Researcher: The target is a GIY-YIG catalytic domain protein from Olsenella: MPEAEPSAGQKGRPVSGESAPKPRTYYVYVLECEDGSLYSGITTDVVRRLREHLSQRPPGARYTQRHRPVGLRGLWACEGRSPACRLEWRLHHASRPQKLELLAAPELAGGEWGPVGKEERLVLWEEAVVPTGA

The starting design is a 79-residue minibinder: QKLSKEERRAKYLTELRQAMSWFFGMPLSELQAMPDKTVVERAKWLKGKGEELPELEEDEDFQDVMAALRYYRRVEREQ

Folding the sequences together gives this model.
């Protein structure tokens, strides 16, 4: 008795029909850690996420729990989770020289990603290192 | 007509590529040019992002990728 295997996905969407579910700004970030290593991630709230990493406790990443972040080395804004995941995948699988090239010339990420300059990254970082509620 | 293990593997990799094309907003041809191993590793990487961005669990395209990945891995573990 033959039975078709279940289908994992059955959408008839066009290949070129890229869409974000909701208009929402996502950020792709790169942290420099105390040992010089680089950690990349995605968030909708940069300061909150930096505080999580700086706490070195959940919900921060296991990596930054073991490697203290010391700076916000790169930051890009984009619309929707798809572009954010595309850029972070590129960073995650890039060699260190490739990461450094992109960090030195962040516009090379492409038109979907708006680089956030050093001065603004510093403001965000400084906000994150200040404890909330004193 | 029952599909062989190899035919089911190919089916789920095709479905995985299609779901990833929708989720990542990438042309399907780019995913088709990518080695199977790389496609699977990217899907596993995306699974880990669900822990960092819980709102992804509500995303239909994300769930399609996760379903295709689950069926692929089930086939890989047979016999």
């Amino acid at each position: 008795m033959p039975e078709a295997e279940p289908s994992a996905g059955q959408k008839g969407r066009p290949v070129s029909g890229e869409s974000a579910p909701k208009p929402r700004t996502y950020y792709v970030y790169v942290l420099e850690c105390e040992d010089g290593s680089l950690y990349s991630g995605i968030t909708t709230d940069v300061v909150r996420r930096l505080r999580e990493h700086l706490s070195q406790r959940p919900p921060g990443a296991r990596y930054t729990q073991r490697h203290r972040p010391v700076g916000l080395r790169g930051l890009w804004a984009c619309e929707g989770r798809s572009p954010a995941c595309r850029l972070e995948w590129r960073l995650h699988h890039a060699s260190r020289p490739q990461k450094l090239e992109l960090l030195a010339a962040p516009e090379l990420a492409g038109g979907e990603w708006g680089p956030v300059g050093k001065e603004e990254r510093l403001v965000l970082w400084e906000e994150a290192v200040v404890p909330t509620g004193a | 007509q029952k599909l062989s293990k190899e035919e089911r593997r190919a089916k789920y990799l095709t479905e995985l590529r299609q779901a990833m094309s929708w989720f990542f907003g990438m042309p399907l041809s780019e995913l088709q040019a990518m080695p199977d191993k790389t496609v699977v590793e990217r899907a596993k990487w995306l699974k880990g992002k669900g822990e960092e961005l819980p709102e992804l669990e509500e995303d239909e395209d994300f769930q399609d990728v996760m379903a295709a990945l689950r069926y692929y891995r089930r086939v890989e573990r047979e016999q």

Where do they meet?

Modeller: Every structure and outcome here is predicted, and none comes from measurement. Binder Phe23, Phe24 and Trp45 cover a target helix bearing Arg81, Cys85, Arg86, Glu88, Trp89 and His92, with salt bridges alongside. Each trial makes substitutions in the parent sequence, meaning the best binder so far.

Researcher: Binder Trp22 lies against target Lys11 and Arg13, and Trp45 against target Cys85, Glu88, Trp89 and His92. Does W22Y with W45T strengthen binding?

Modeller: No, predicted binding gets far weaker, with no reliable pose. Threonine probably cannot cover the surface that tryptophan's broad ring does, though W22Y may contribute.

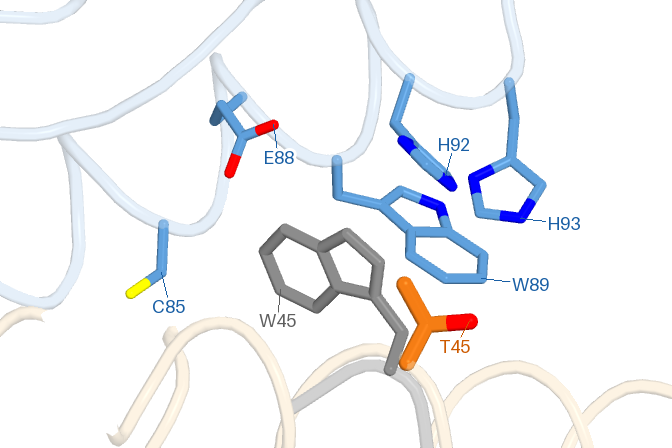
W45T is laid onto the parent's pose, with the old side chain gray, the new one orange, and target Cys85, Glu88, Trp89, His92 and His93 blue. Throughout, dashed lines are the polar contacts of just the one model drawn; the text goes by what most predictions agree on, which may be fewer bonds.

Researcher: Binder Gln1 has no stable contact, while Phe23 rests on target Arg81 and Cys85, its backbone hydrogen-bonding to Arg81 and Ser82. Say whether Q1I with F23D raises binding.

Modeller: It doesn't; it lowers predicted binding sharply, leaving the placement uncertain. Aspartate likely loses the ring's packing and brings a charge that is costly to bury.

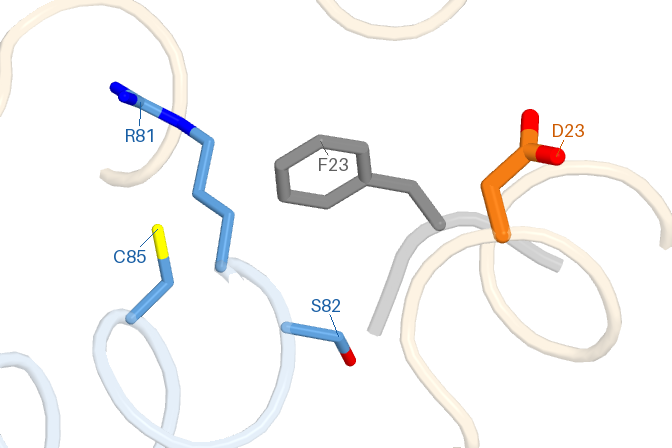
F23D is shown with target Arg81, Ser82 and Cys85.

Researcher: Binder Lys2 has no steady partner, and Asp61 forms salt bridges with target Arg13 and Arg81. With K2M and D61W, would binding get stronger?

Modeller: No, it would be expected to weaken. No dependable pose emerges; a bulky tryptophan may fit poorly beside those arginines, but its effect isn't isolated.

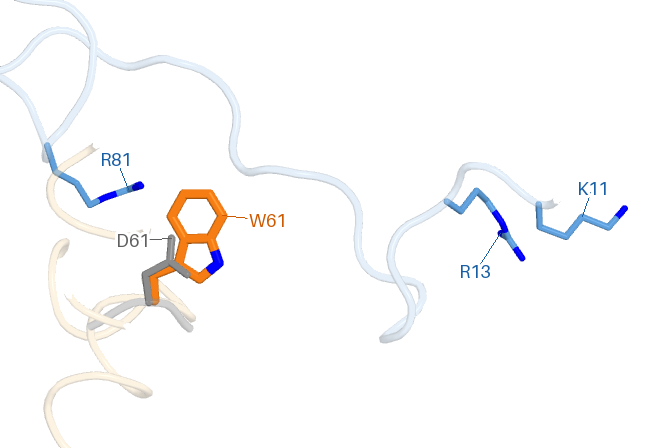
D61W is shown with target Lys11, Arg13 and Arg81.

Researcher: Binder Glu55 grazes target Arg24, Tyr26 and Thr44, and Tyr71 leans on target Pro6 and Ala8. Does E55Y with Y71F strengthen binding?

Modeller: No, computed binding gets much weaker, and the pose is unresolved. Losing an acid near target Arg24 might matter, as might losing the hydroxyl of binder Tyr71.

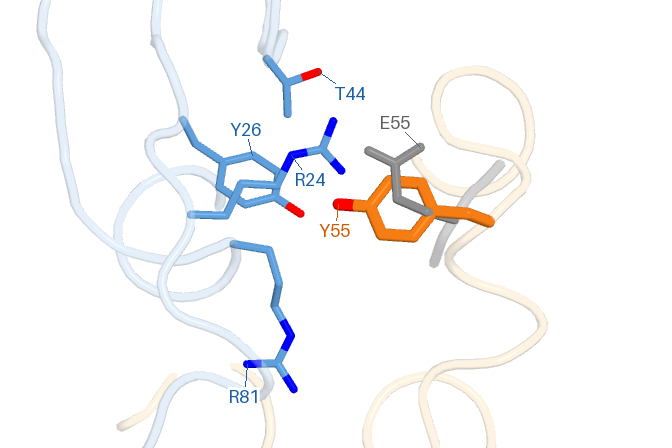
E55Y is overlaid on the parent's pose beside target Arg24, Tyr26, Thr44 and Arg81.

Researcher: L28I changes a binder residue without lasting contacts, and D61P removes the acid bridging target Arg13 and Arg81. Say whether they raise binding.

Modeller: They don't; predicted binding is about flat, so neither is kept. Binder Pro61 only brushes target Arg81, while Trp22 gains packing against target Gly12. Those salt bridges appear dispensable here.

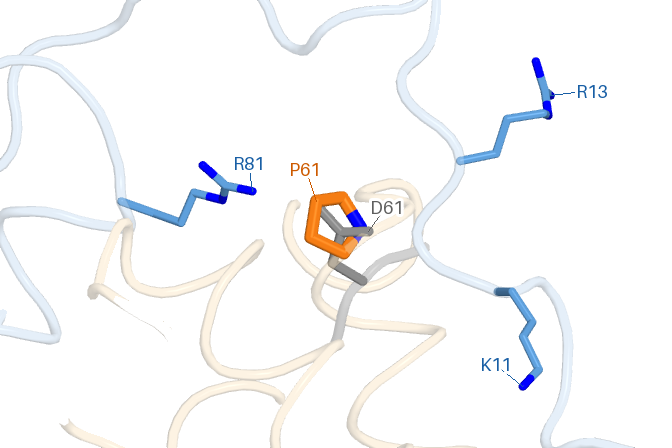
D61P is shown with target Lys11, Arg13 and Arg81.

Researcher: Binder Arg8 pairs with target Glu5, Phe23 sits on target Arg81 and Cys85, Glu41 skims target Trp89, and Asp61 bridges target Arg13 and Arg81. With R8E, F23R, E41K and D61G, would binding get stronger?

Modeller: No, it would weaken greatly in the prediction, with no settled pose. Repulsion is plausible, since binder Glu8 would face an acid and Arg23 another arginine.

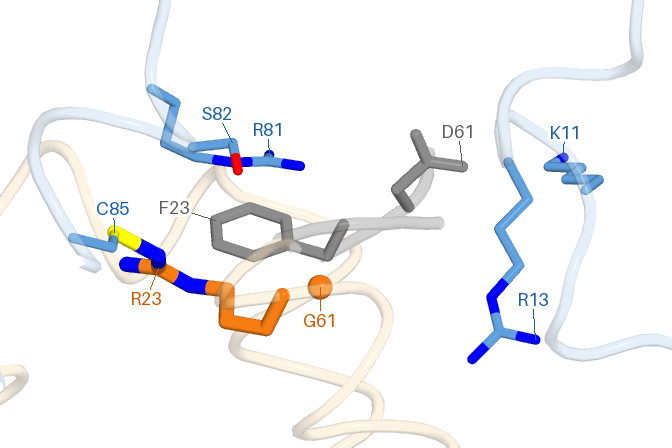
F23R and D61G appear with target Lys11, Arg13, Arg81, Ser82 and Cys85.

Researcher: Binder Gln1 lacks a steady partner, and Arg42 lies against target Trp89. Does Q1W with R42M strengthen binding?

Modeller: No, modelled binding gets far weaker, and the binder cannot be placed reliably. Methionine can usually pack against a ring, so the contacts don't explain this loss.

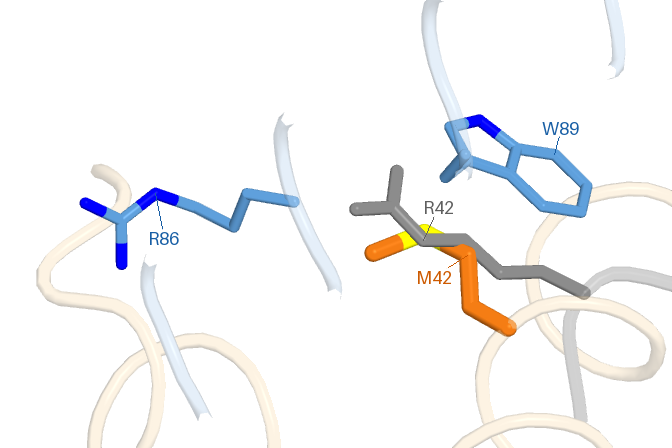
R42M is overlaid on the parent's pose beside target Arg86 and Trp89.

Researcher: Binder Glu41 just reaches target Trp89, and Glu60 has no consistent contact. Say whether E41D with E60H raises binding.

Modeller: It doesn't; it lowers predicted binding. The pose is uncertain, and such sparse contacts offer no clear cause.

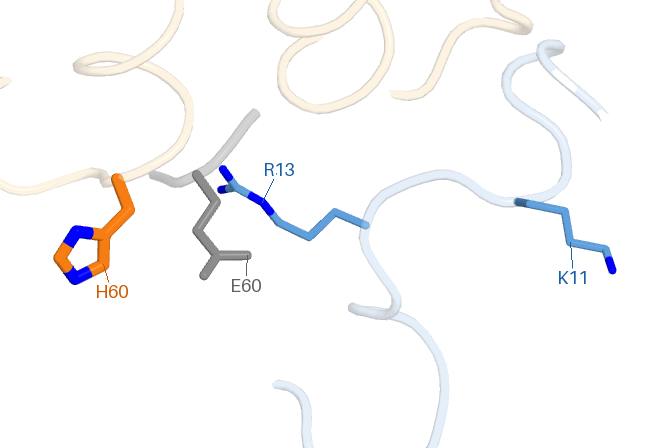
E60H is shown with target Lys11 and Arg13.

Researcher: Binder Lys49 forms a salt bridge with target Glu88. If the binder carried K49E, plus E41D at the edge of target Trp89, would binding get stronger?

Modeller: No, it would be expected to weaken, with no trustworthy pose. Reversing the lysine's charge probably turns attraction into repulsion, though E41D may share the blame.

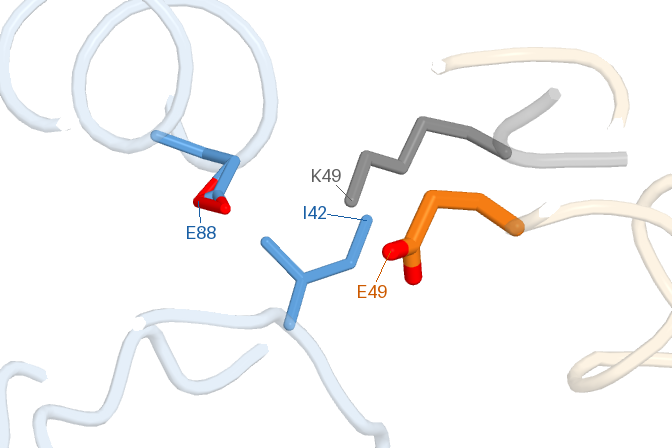
K49E is shown with target Ile42 and Glu88.

Researcher: Binder Phe24 covers target Cys85 and Arg86, Asp61 pairs with target arginines, and Glu55 and Ala68 make glancing contacts. Do F24I, E55M, D61S and A68L strengthen binding?

Modeller: No, computed binding gets weaker, and no clear pose forms. Branched isoleucine may replace the flat ring poorly, but any of the four could contribute.

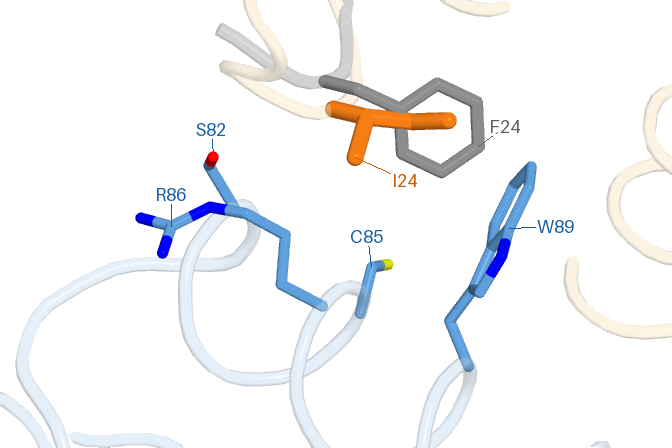
F24I is shown with target Ser82, Cys85, Arg86 and Trp89.

Researcher: Binder Arg42 rests on target Trp89, while Glu57 has no regular partner. Say whether R42L with E57R raises binding.

Modeller: It does, by a large predicted margin, and both enter the parent sequence. Binder Leu42 still meets target Trp89, and Arg57 makes no steady contact. Binder Glu52 trades its hydrogen bond to target Tyr39 for packing against target Arg49, and binder Glu15 and Tyr71 stop packing against target Ala8. Leucine may suit the tryptophan's nonpolar face, though E57R could also help.

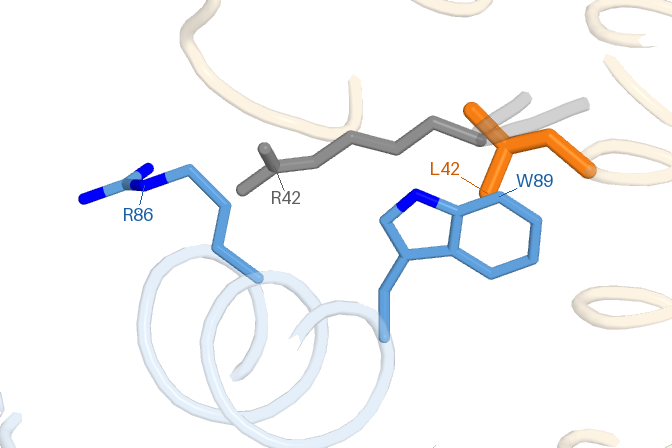
R42L is shown with target Arg86 and Trp89.

Researcher: Binder Ser21 has no stable contact, and Phe23 lies on target Arg81 and Cys85. With S21G and F23L, would binding get stronger?

Modeller: No, modelled binding would weaken instead. Binder Leu23 keeps target Arg81 and Ser82 but loses Cys85. The pose shifts, bringing binder Phe24, Met26 and Met34 onto target Trp89, while binder Trp45, Leu53 and Leu56 lose some packing. The ring may hold the binder in register, although glycine could also loosen its helix.

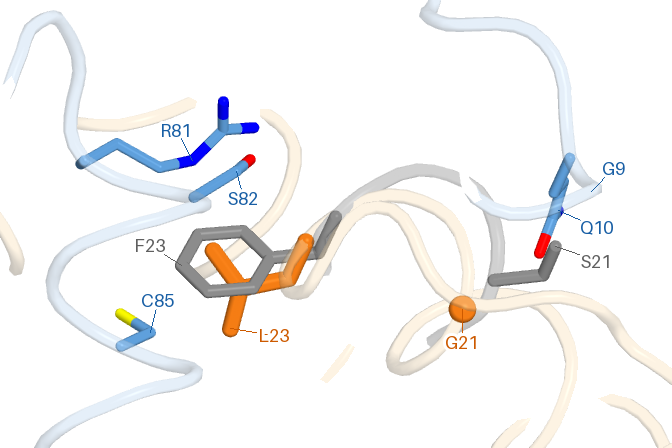
F23L and S21G appear with target Gly9, Gln10, Arg81, Ser82 and Cys85.

Researcher: Binder Phe24 covers target Cys85 and Arg86, Leu46 grazes that cysteine, Leu53 meets target Tyr26, Ile42 and Thr43, and Asp64 pairs with target Arg13. Do F24I, L46E, L53F and D64F strengthen binding?

Modeller: No, predicted binding gets far weaker, without a credible pose. Disturbed hydrophobic packing and a lost salt bridge are both possible causes.

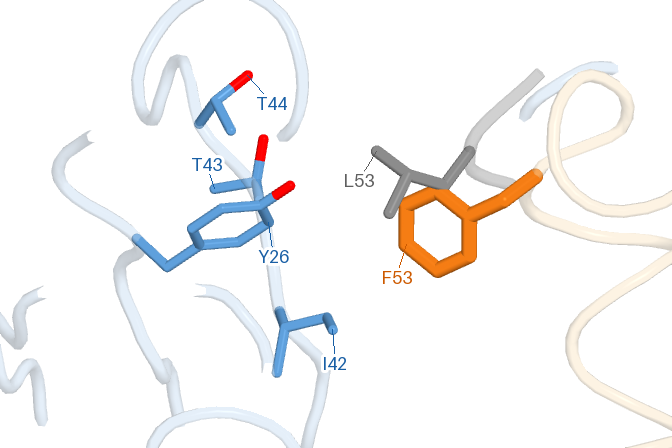
L53F is shown with target Tyr26, Ile42, Thr43 and Thr44.

Researcher: Binder Met26 brushes target Arg86, and Leu42 sits against target Trp89. Say whether M26Q with L42E raises binding.

Modeller: It doesn't; computed binding drops steeply, and the placement is unreliable. Both substitutions add polarity, and glutamate probably suits the tryptophan's face poorly.

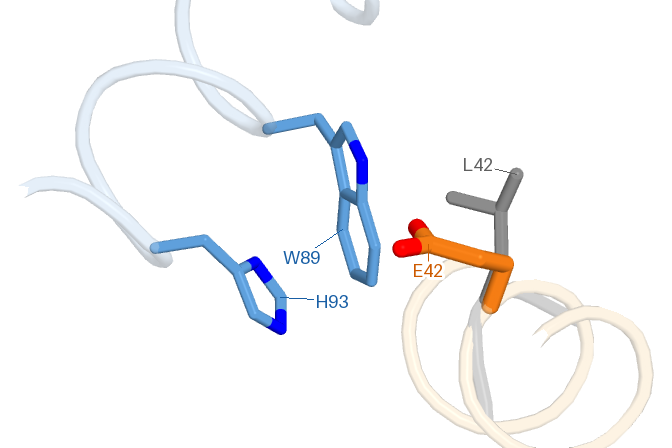
L42E is overlaid on the parent's pose beside target Trp89 and His93.

Researcher: Binder Phe24 and Trp45 together cover target Cys85, Arg86, Glu88, Trp89 and His92. With F24Y and W45N, would binding get stronger?

Modeller: No, it would be expected to weaken greatly, with no defined pose. Like threonine, asparagine is probably too small and polar to replace tryptophan, though neither is tried alone.

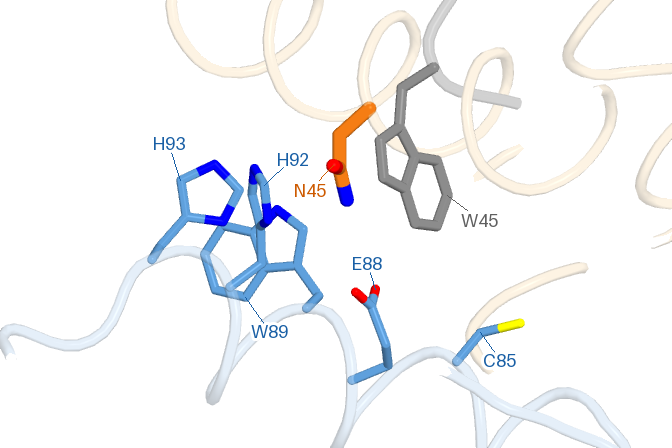
W45N is shown with target Cys85, Glu88, Trp89, His92 and His93.

Researcher: Neither binder Met20 nor Glu58 touches the target consistently. Does M20A with E58D strengthen binding?

Modeller: Yes, it strengthens predicted binding, and both join the parent sequence. Neither new residue makes steady contact, and binder Glu55 loses a salt bridge to target Arg24, so the contacts don't explain the gain.

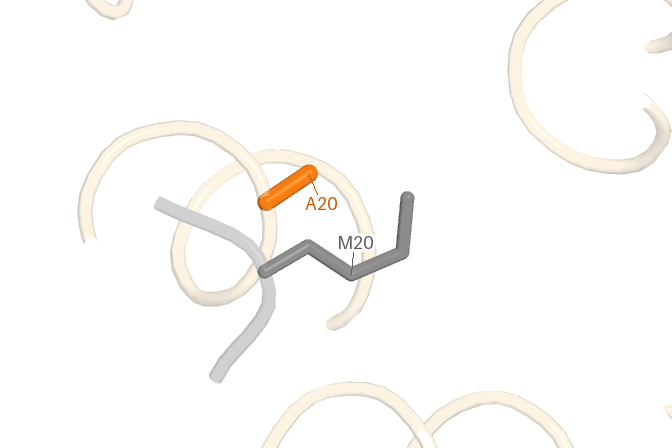
M20A is shown with no target residue close enough to draw.

Researcher: In this parent sequence, binder Glu60 pairs with target Arg13, while binder Tyr12, Thr14 and Tyr71 lack stable contacts. Say whether Y12F, T14E, E60P and Y71K raise binding.

Modeller: They do in the prediction, and all four are carried forward. The pose shifts, yet none of the new residues holds a target contact. The benefit may be indirect, perhaps through the binder's shape.

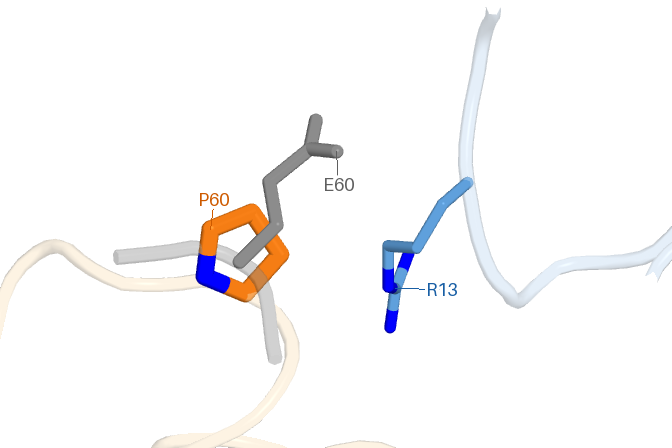
E60P is shown with target Arg13.

Researcher: Binder Pro27 has no steady partner, Leu42 meets target Trp89, and Glu55 again pairs with target Arg24. Binder Glu52 hydrogen-bonds to target Tyr29 and pairs with target Arg49, near the like-charged Glu88. With P27K, L42W, E52L and E55L, would binding get stronger?

Modeller: No, modelled binding would weaken severely, leaving the pose in doubt. Leucines cannot make those polar bonds, which likely matters, and tryptophan may crowd target Trp89.

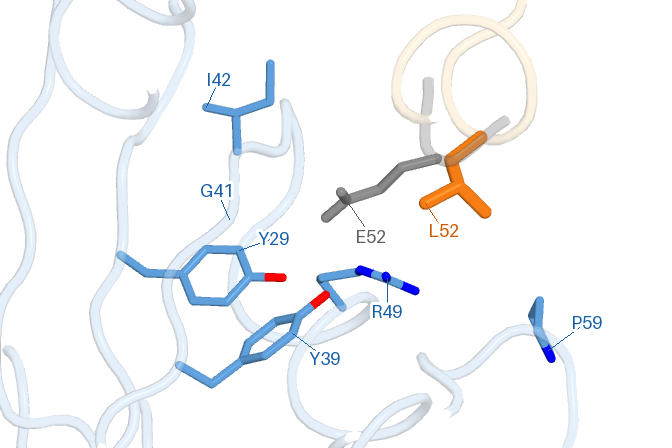
E52L appears with target Tyr29, Tyr39, Gly41, Ile42, Arg49 and Pro59.

Researcher: Binder Glu14 makes no lasting contact, and Met26 now rests on target Arg86. Does E14F with M26I strengthen binding?

Modeller: No, predicted binding gets weaker. Binder Ile26 still meets target Arg86, Phe14 finds no stable partner, and Trp22 loses its packing against target Lys11. That loss may contribute, but neither substitution is isolated.

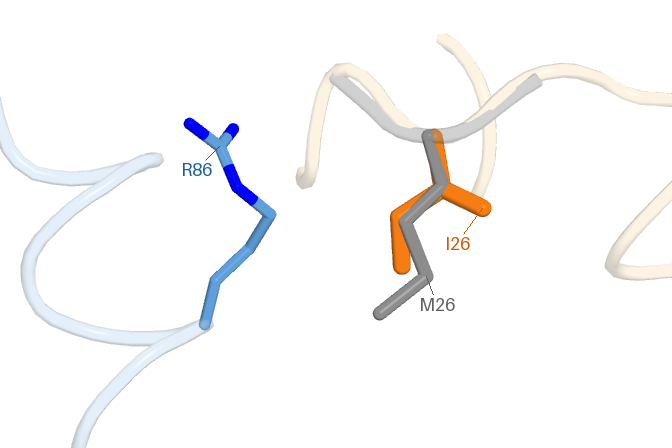
M26I is shown with target Arg86.

Researcher: Which design is best overall?

Modeller: The one carrying Y12F, T14E, M20A, R42L, E57R, E58D, E60P and Y71K has a confidently modelled interface and far better predicted binding than the start: QKLSKEERRAKFLEELRQAASWFFGMPLSELQAMPDKTVVELAKWLKGKGEELPELRDDPDFQDVMAALRKYRRVEREQ

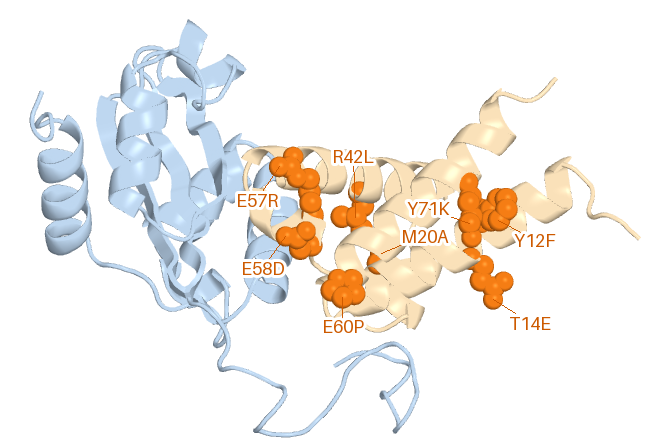
The final complex shows the target in pale blue and the binder in pale orange, with side chains that differ from the start as orange spheres.

Researcher: What does this target want from a binder?

Modeller: The predictions favor aromatic rings at binder positions 23, 24 and 45, packed around target Cys85, and leucine at 42 against target Trp89. Binder Trp22, Met26, Leu53 and Leu56 extend that packing. Around it they favor complementary charges: binder Lys49 for target Glu88, and binder Glu52, Glu55 and Asp59 for target Arg49, Arg24 and Arg81, respectively. The salt bridges of binder Asp61 appear optional.

They argue against shrinking the central rings, putting a charge at binder position 23 or an acid at 42 or 49, and making 52 and 55 hydrophobic. Positions without direct contacts also seem worth varying. Because the substitutions come in groups, each single-position preference remains an inference.